# Designing a minibinder against lumazine synthase

The surface this binder covers on 6,7-dimethyl-8-ribityllumazine synthase from Burkholderia cenocepacia is made largely of loops, rich in acidic side chains and glycines and bordered by strands and helices. The structures are predicted, and every change in binding is a computer model's assessment of them rather than a measurement.

Target sequence: MEIGQYQPNLEGDGLRIGIVQSRFNEPVCNGLADACVEELERLGVTGEDVLLVSVPGALEIPLALQKLAESGQFDALIALGAVIRGETYHFELVSNESGAGITRIGLDFNLPIANAVLTTENDEQAVARMTEKGRDAARVAVEMANLTMALDQLGDDEDEEEDEDDEEERA

Starting binder, 64 residues: RKRVTSSQREKARELRIRKRKIREGGKSSEEVEEELENLDKSIREIYAEALGPDFVYIEPFKSV

Backbone model:
Amino acid sequence: MEIGQYQPNLEGDGLRIGIVQSRFNEPVCNGLADACVEELERLGVTGEDVLLVSVPGALEIPLALQKLAESGQFDALIALGAVIRGETYHFELVSNESGAGITRIGLDFNLPIANAVLTTENDEQAVARMTEKGRDAARVAVEMANLTMALDQLGDDEDEEEDEDDEEERA
Amino acid sequence: RKRVTSSQREKARELRIRKRKIREGGKSSEEVEEELENLDKSIREIYAEALGPDFVYIEPFKSV
Repeated sequence: MEIGQYQPNLEGDGLRIGIVQSRFNEPVCNGLADACVEELERLGVTGEDVLLVSVPGALEIPLALQKLAESGQFDALIALGAVIRGETYHFELVSNESGAGITRIGLDFNLPIANAVLTTENDEQAVARMTEKGRDAARVAVEMANLTMALDQLGDDEDEEEDEDDEEERA
Repeated sequence: RKRVTSSQREKARELRIRKRKIREGGKSSEEVEEELENLDKSIREIYAEALGPDFVYIEPFKSV
């Protein structure tokens, strides 16, 4: 049986991307950001269309993402951070609350948010993973921006015409 | 709550692509700068239509 299949689209040209980077463990977070920004450029995103802001730690990421999402001006967001079990007193709490917050904001605002908050047992694991995780975050953001724009079109033309009719005032 | 529609996002994206292509053309003139400014104005108008006249377009800090 043949099916309709949407092909993943990694063309970043013209996308507007917001990044929230936490500062805890600065070498890892900077490694994540450097790799992410380089990959966004390789995917065709222009530097003027990227906004990067920073927050103290992973627990502060969701509120910053919420503010960017509320602006309505971004096609996708990216969260970059590190939570290290040996350096975080409440590792499970921080990891779970930051991840849940990021997911909730994406669903509440119908906005793709790539989550690249590393959660590792030690610094060496985080350093070993930061480059590829940063690259993956850029790819996820671009692919999901393109996918959600394509999926949104399934209803937008119909909604636009119905919204301009006076039928709802007659009900 | 106001929303930017998928159609408005696609229009803004097309204008940003056009800006990039103009800049990669390598020419700098008063006519090129005026066209880039007109494209910026058009992008802001799309967002103003969707978000209201009081919206503030978020600009990244440009490095010098």

Helix 1 of the binder presents basic side chains to the target's D13, E48 and D75, while a binder loop runs past the target's R16 and Q73. Each mutant is made from, and compared with, the best design so far, called the reference. All replacements are in the binder.

## The binder's loops and helix 1

What does R3P do near the binder's N-terminus?

Prediction: Computed binding is about the same, and the starting design remains the reference. Neither arginine nor proline keeps steady contact with the target, so this loop position appears to tolerate a stiffer backbone and the loss of a charge.

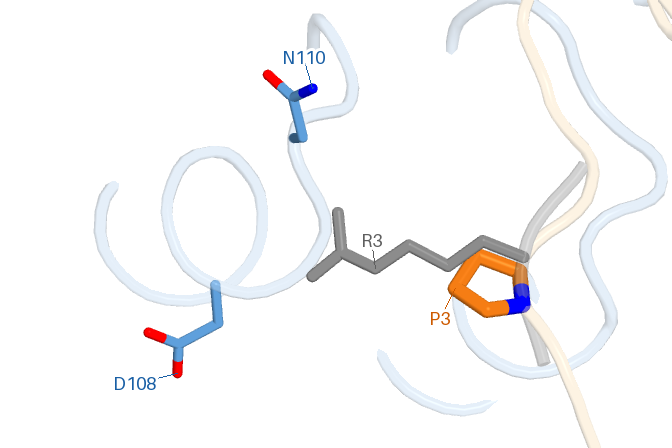
R3P is shown with the old side chain in gray, the new one in orange and target D108 and N110 in blue. Dashes in these pictures mark polar contacts in a single prediction; the text goes by what most predictions agree on, which may be fewer bonds.

How does V56S fare beside target Q73?

Prediction: The mutant comes out level in the prediction and is not kept. Both residues hydrogen bond to Q73 through the backbone, which may be why a small polar side chain can stand in for a hydrophobic one.

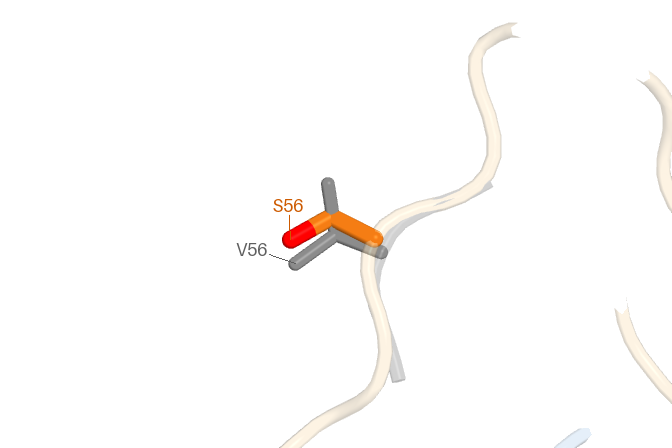
V56S is shown with no target residue near enough to draw.

What follows from adding a positive charge to helix 1 with S7K?

Prediction: Expected binding hardly changes, and the reference stands. Although the surface is acidic, neither serine nor lysine finds a lasting partner from this position.

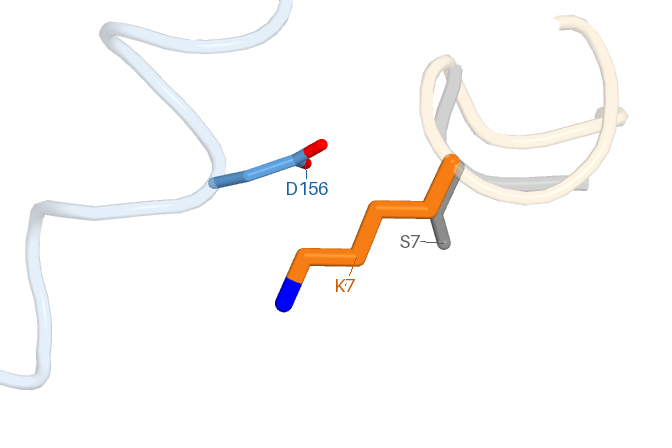
S7K is shown with target D156.

What happens when R3K is paired with K19E?

Prediction: The complex is predicted to be about as stable, and neither replacement is kept. Binder K3 only grazes target N110. Reversing the charge at position 19 removes a salt bridge to target E48, suggesting that this bridge is dispensable, perhaps because binder R23 also pairs with E48.

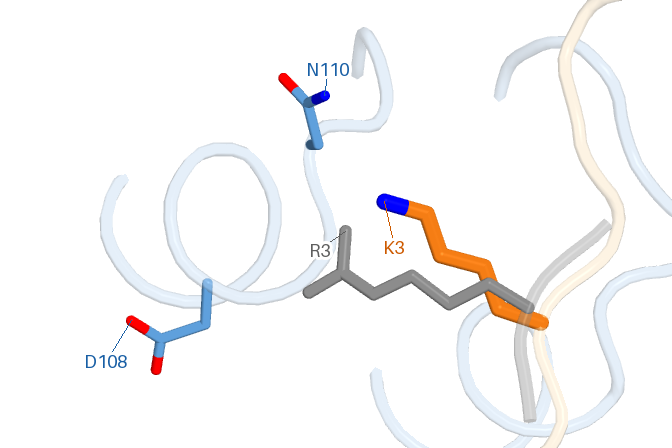
R3K is shown with target D108 and N110.

How do T5Y and I17D affect the complex?

Prediction: The mutant is expected to be a far weaker binder and is dropped. It cannot be placed reliably on the target. Binder T5 has no regular partner, whereas I17 rests against target D13 and G14. An aspartate there would plausibly lose that packing and repel D13, though the two replacements are not tested separately.

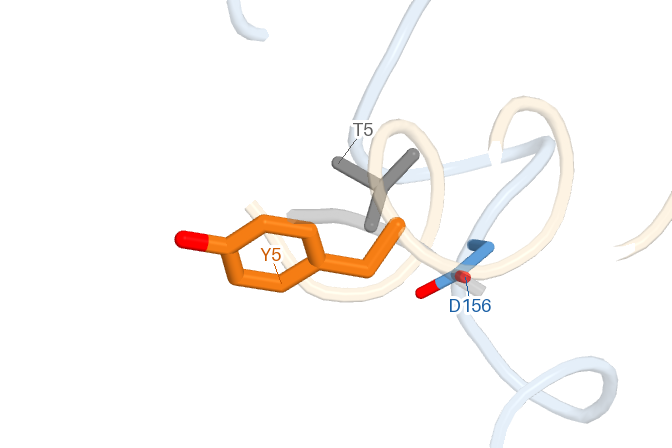
T5Y is shown with target D156, with the mutant laid onto the reference's pose.

What is the effect of R16L in the binder?

Prediction: Predicted binding is weaker, so arginine stays. Binder R16 forms a salt bridge with target D75 and a hydrogen bond to the backbone of target G14. Leucine lies against target G14 and R16 but can make neither polar interaction. The binder shifts, and its new contacts elsewhere apparently fail to compensate.

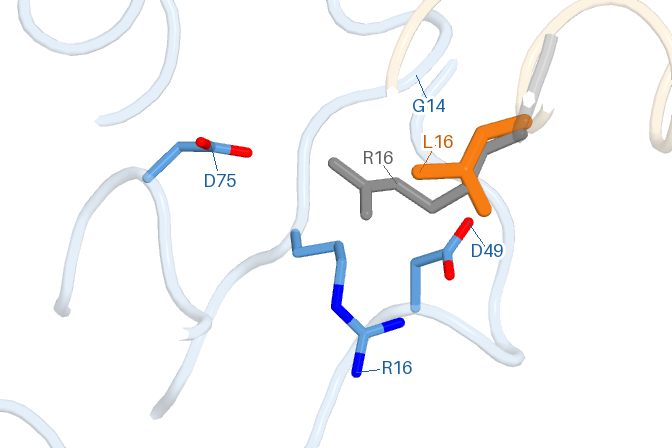
R16L is shown with target G14, R16, D49 and D75.

## The target's surface from G44 to L51

What comes of the conservative pair T5S and R20K?

Prediction: The mutant comes out ahead in the prediction and becomes the reference. Position 5 has no steady contact before or after. Binder K20 preserves the salt bridge to target D13 and adds a hydrogen bond to the backbone of target G44. That bond may help, but the gain belongs to the pair.

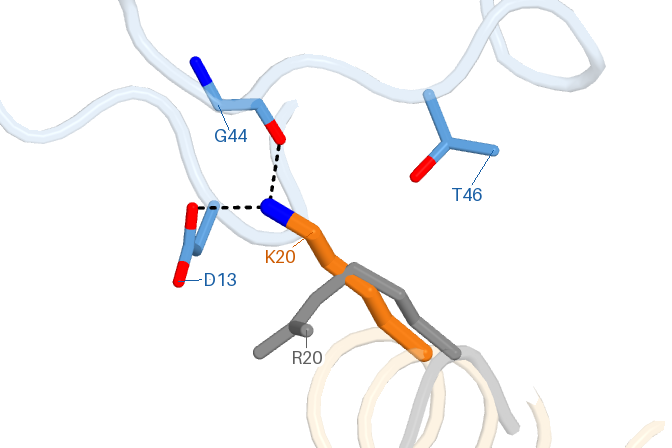
R20K is shown with target D13, G44 and T46.

How does F61L change the picture?

Prediction: Modelled binding is much the same, and F61 stays. The ring's packing against target L51 disappears with leucine, while binder V64 settles against target L52. One hydrophobic contact may be offsetting the other.

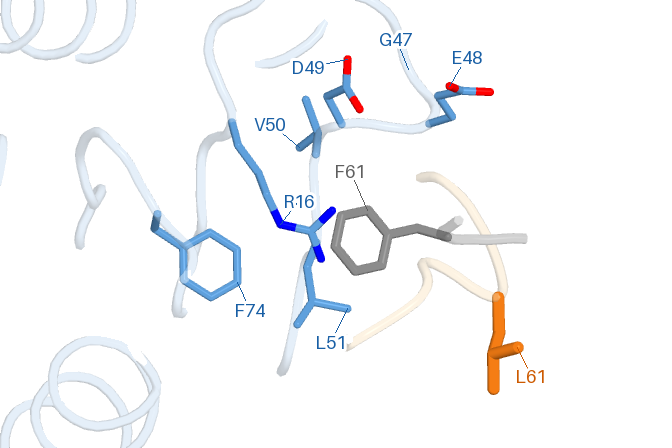
F61L is shown with target R16, G47 through L51, and F74.

What do K20Y, D40N and V64L do together?

Prediction: They are predicted to stabilize the complex, and all three enter the reference. Position 20 gives up target D13 and G44, as tyrosine instead leans on target T46 and hydrogen bonds to D49. Binder N40 removes a negative charge near target E48, and the longer L64 reaches target L51. Each could contribute, through added packing or reduced repulsion. The gain comes despite some lost contacts, including binder K19's salt bridge.

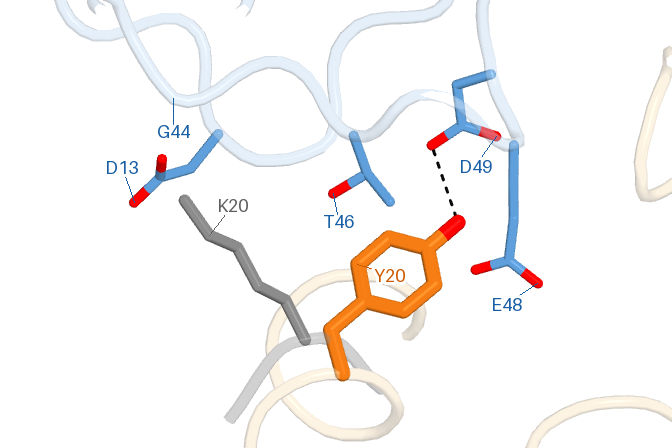
K20Y is shown with target D13, G44, T46, E48 and D49.

## Around the target's R16, E48 and Q73

What happens with I58P in the binder's C-terminal loop?

Prediction: It is predicted to destabilize the complex greatly and is discarded. The backbone of I58 hydrogen bonds to target R16 and Q73. Proline still touches Q73, but both bonds vanish, as do backbone bonds from binder V56 and F61. Proline lacks an amide hydrogen and restricts the chain, which probably disturbs the alignment of the whole segment.

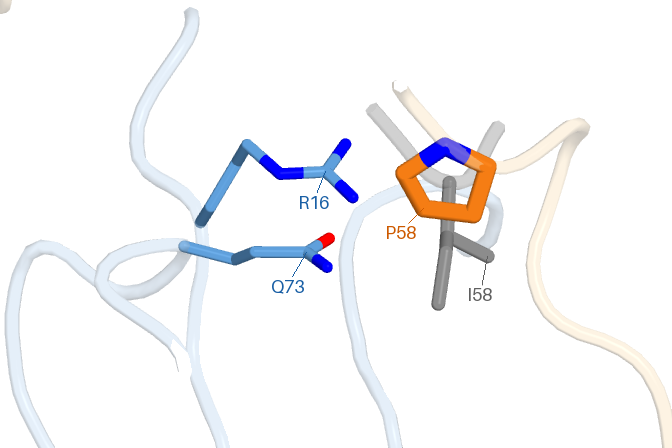
I58P is shown with target R16 and Q73.

How does E59N compare with the reference?

Prediction: The two are about even in predicted binding, so E59 remains. Asparagine removes a negative charge near target E48, and binder K19 regains its bridge, but binder F61 loses some packing and its backbone bond to E48. These effects may cancel.

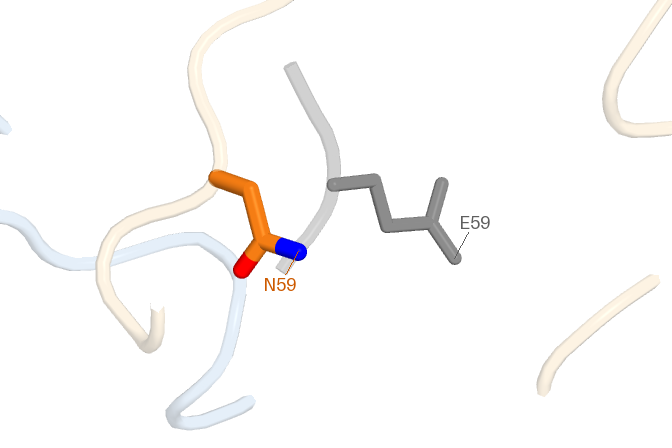
E59N is shown without target residues, none being close enough to draw.

What results from K11R combined with Y20K?

Prediction: The mutant comes out far behind in the prediction and is set aside. Neither residue at position 11 engages the target steadily. Binder K20 returns to target D13 and G44, abandoning tyrosine's contacts with T46 and D49, and the binder shifts. Tyrosine therefore seems better suited than lysine in this reference, although K11R may play a part.

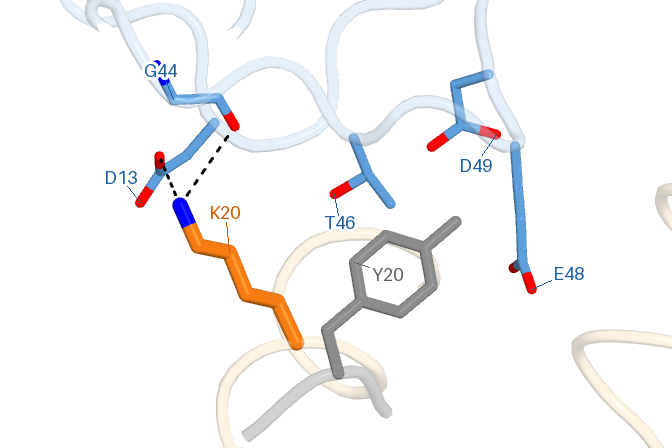
Y20K is shown with target D13, G44, T46, E48 and D49.

What if Y47F and Y57F each remove a hydroxyl?

Prediction: Predicted binding is much weaker, and both tyrosines stay. Binder Y57 lies against target R16 and hydrogen bonds to it, whereas F57 merely brushes target R16 and Q73. Position 47 goes from glancing contacts to packing against Q73, and the binder moves. The lost hydrogen bond is a likely cause, but no mutant isolates it.

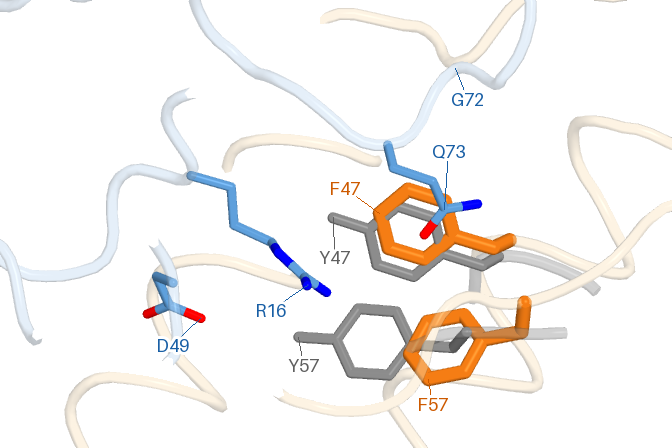
Y57F and Y47F are shown with target R16, D49, G72 and Q73.

## The target's acidic loops and neighboring helix

How does the complex respond to R13Y?

Prediction: The mutant is expected to be a much weaker binder and is not kept. Binder R13 hydrogen bonds to target N146 and to the backbone of target E11 and D13, while lying along G14 and L15. With tyrosine, no dependable arrangement of the complex emerges. A rigid ring with one hydroxyl probably cannot replace arginine's flexible reach and spread of hydrogen bond donors.

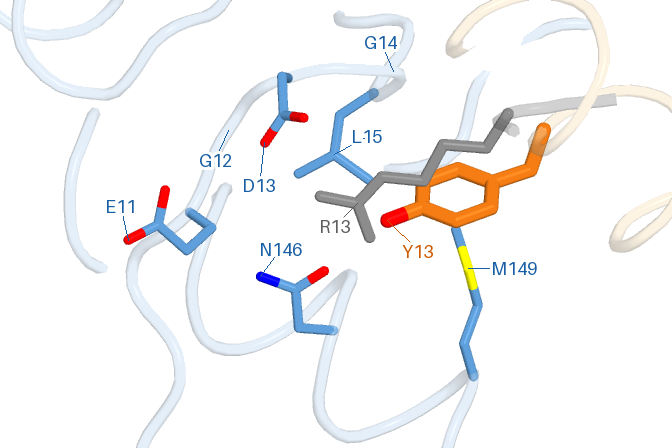
R13Y is shown with target E11 through L15, N146 and M149.

What is the combined effect of R16N, R23E and F55L?

Prediction: They are predicted to destabilize the complex severely, so the reference holds. The mutant's placement is too uncertain to give new contacts. Asparagine cannot reproduce binder R16's salt bridge to target D75, glutamate at position 23 could repel its former partner, target E48, and leucine removes the ring resting on target Q73. Their individual shares are unknown.

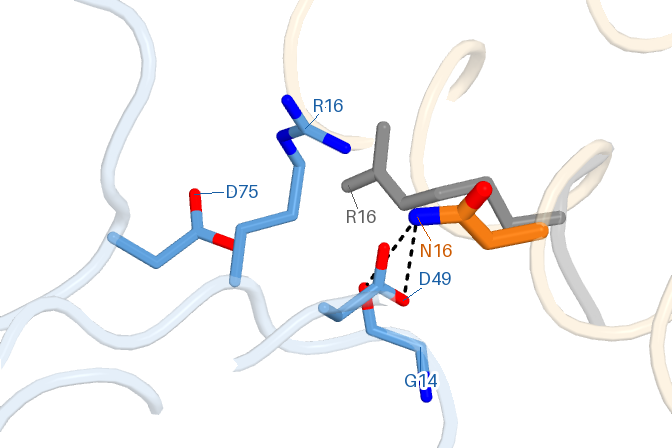
R16N is shown with target G14, R16, D49 and D75.

What does P60D do next to target E48?

Prediction: Predicted binding is stronger, and this mutant becomes the reference. Both proline and aspartate lie against E48, and aspartate brings a like charge close, so the local contacts do not explain the gain. Elsewhere, binder K19 gains a salt bridge and Y20 a hydrogen bond to E48, while binder R3 and R9 lose contacts. A more flexible loop may permit a better overall fit.

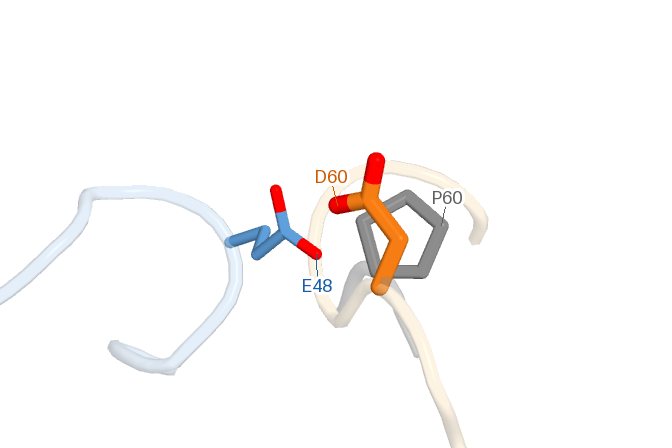
P60D is shown with target E48.

How do S5R, E10Q and R13K fare together?

Prediction: The mutant comes out far behind in the prediction, and none is carried forward. Position 5 still lacks a steady partner, and position 10 loses only a faint touch on target M149. Binder K13 just skims M149, making none of arginine's hydrogen bonds, and the binder shifts. Taken with R13Y, this suggests that position 13 needs arginine's branched tip as well as its charge, though the other replacements may contribute.

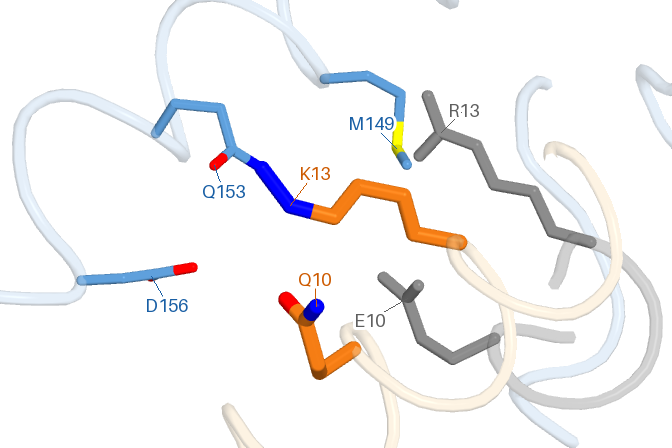
R13K and E10Q are shown with target M149, Q153 and D156, with the old binder laid onto the new pose.

## The whole interface

The best design overall carries T5S, R20Y, D40N, P60D and V64L, and it is expected to be a far stronger binder than the starting design. Its interface is predicted with confidence.

Final binder: RKRVSSSQREKARELRIRKYKIREGGKSSEEVEEELENLNKSIREIYAEALGPDFVYIEDFKSL

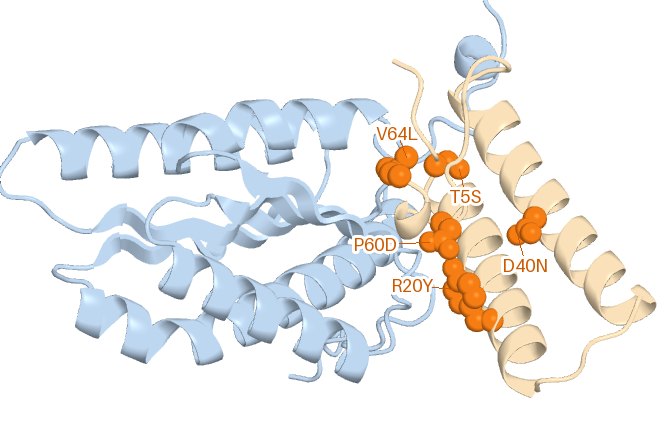
The final complex is shown with the target in pale blue, the binder in pale orange and the side chains that differ from the start as orange spheres.

On helix 1, the predictions favor arginine at binder position 13, bonding to the target's exposed loop backbone and N146, and arginine at position 16, pairing with target D75. They also appear to favor tyrosine at position 20, against target T46, E48 and D49, although that evidence comes from combined replacements.

In the binder's C-terminal loop, they favor a residue at position 58 whose backbone can bond to target R16 and Q73, probably tyrosine at 57, and aspartate over proline at 60. A neutral residue at 40 and leucine at 64 belong to a favored combination. Binder F61 packs widely in the final model, though leucine is tolerated there in an earlier reference. Positions 3, 7, 19 and 56 accept the replacements tried.

The predictions argue against proline at 58, against giving up the arginines at 13 and 16, and, less certainly, against acidic side chains at 17 and 23, which face target D13 and E48. On this acidic surface, they favor well-placed hydrogen bonds and packing over positive charge alone.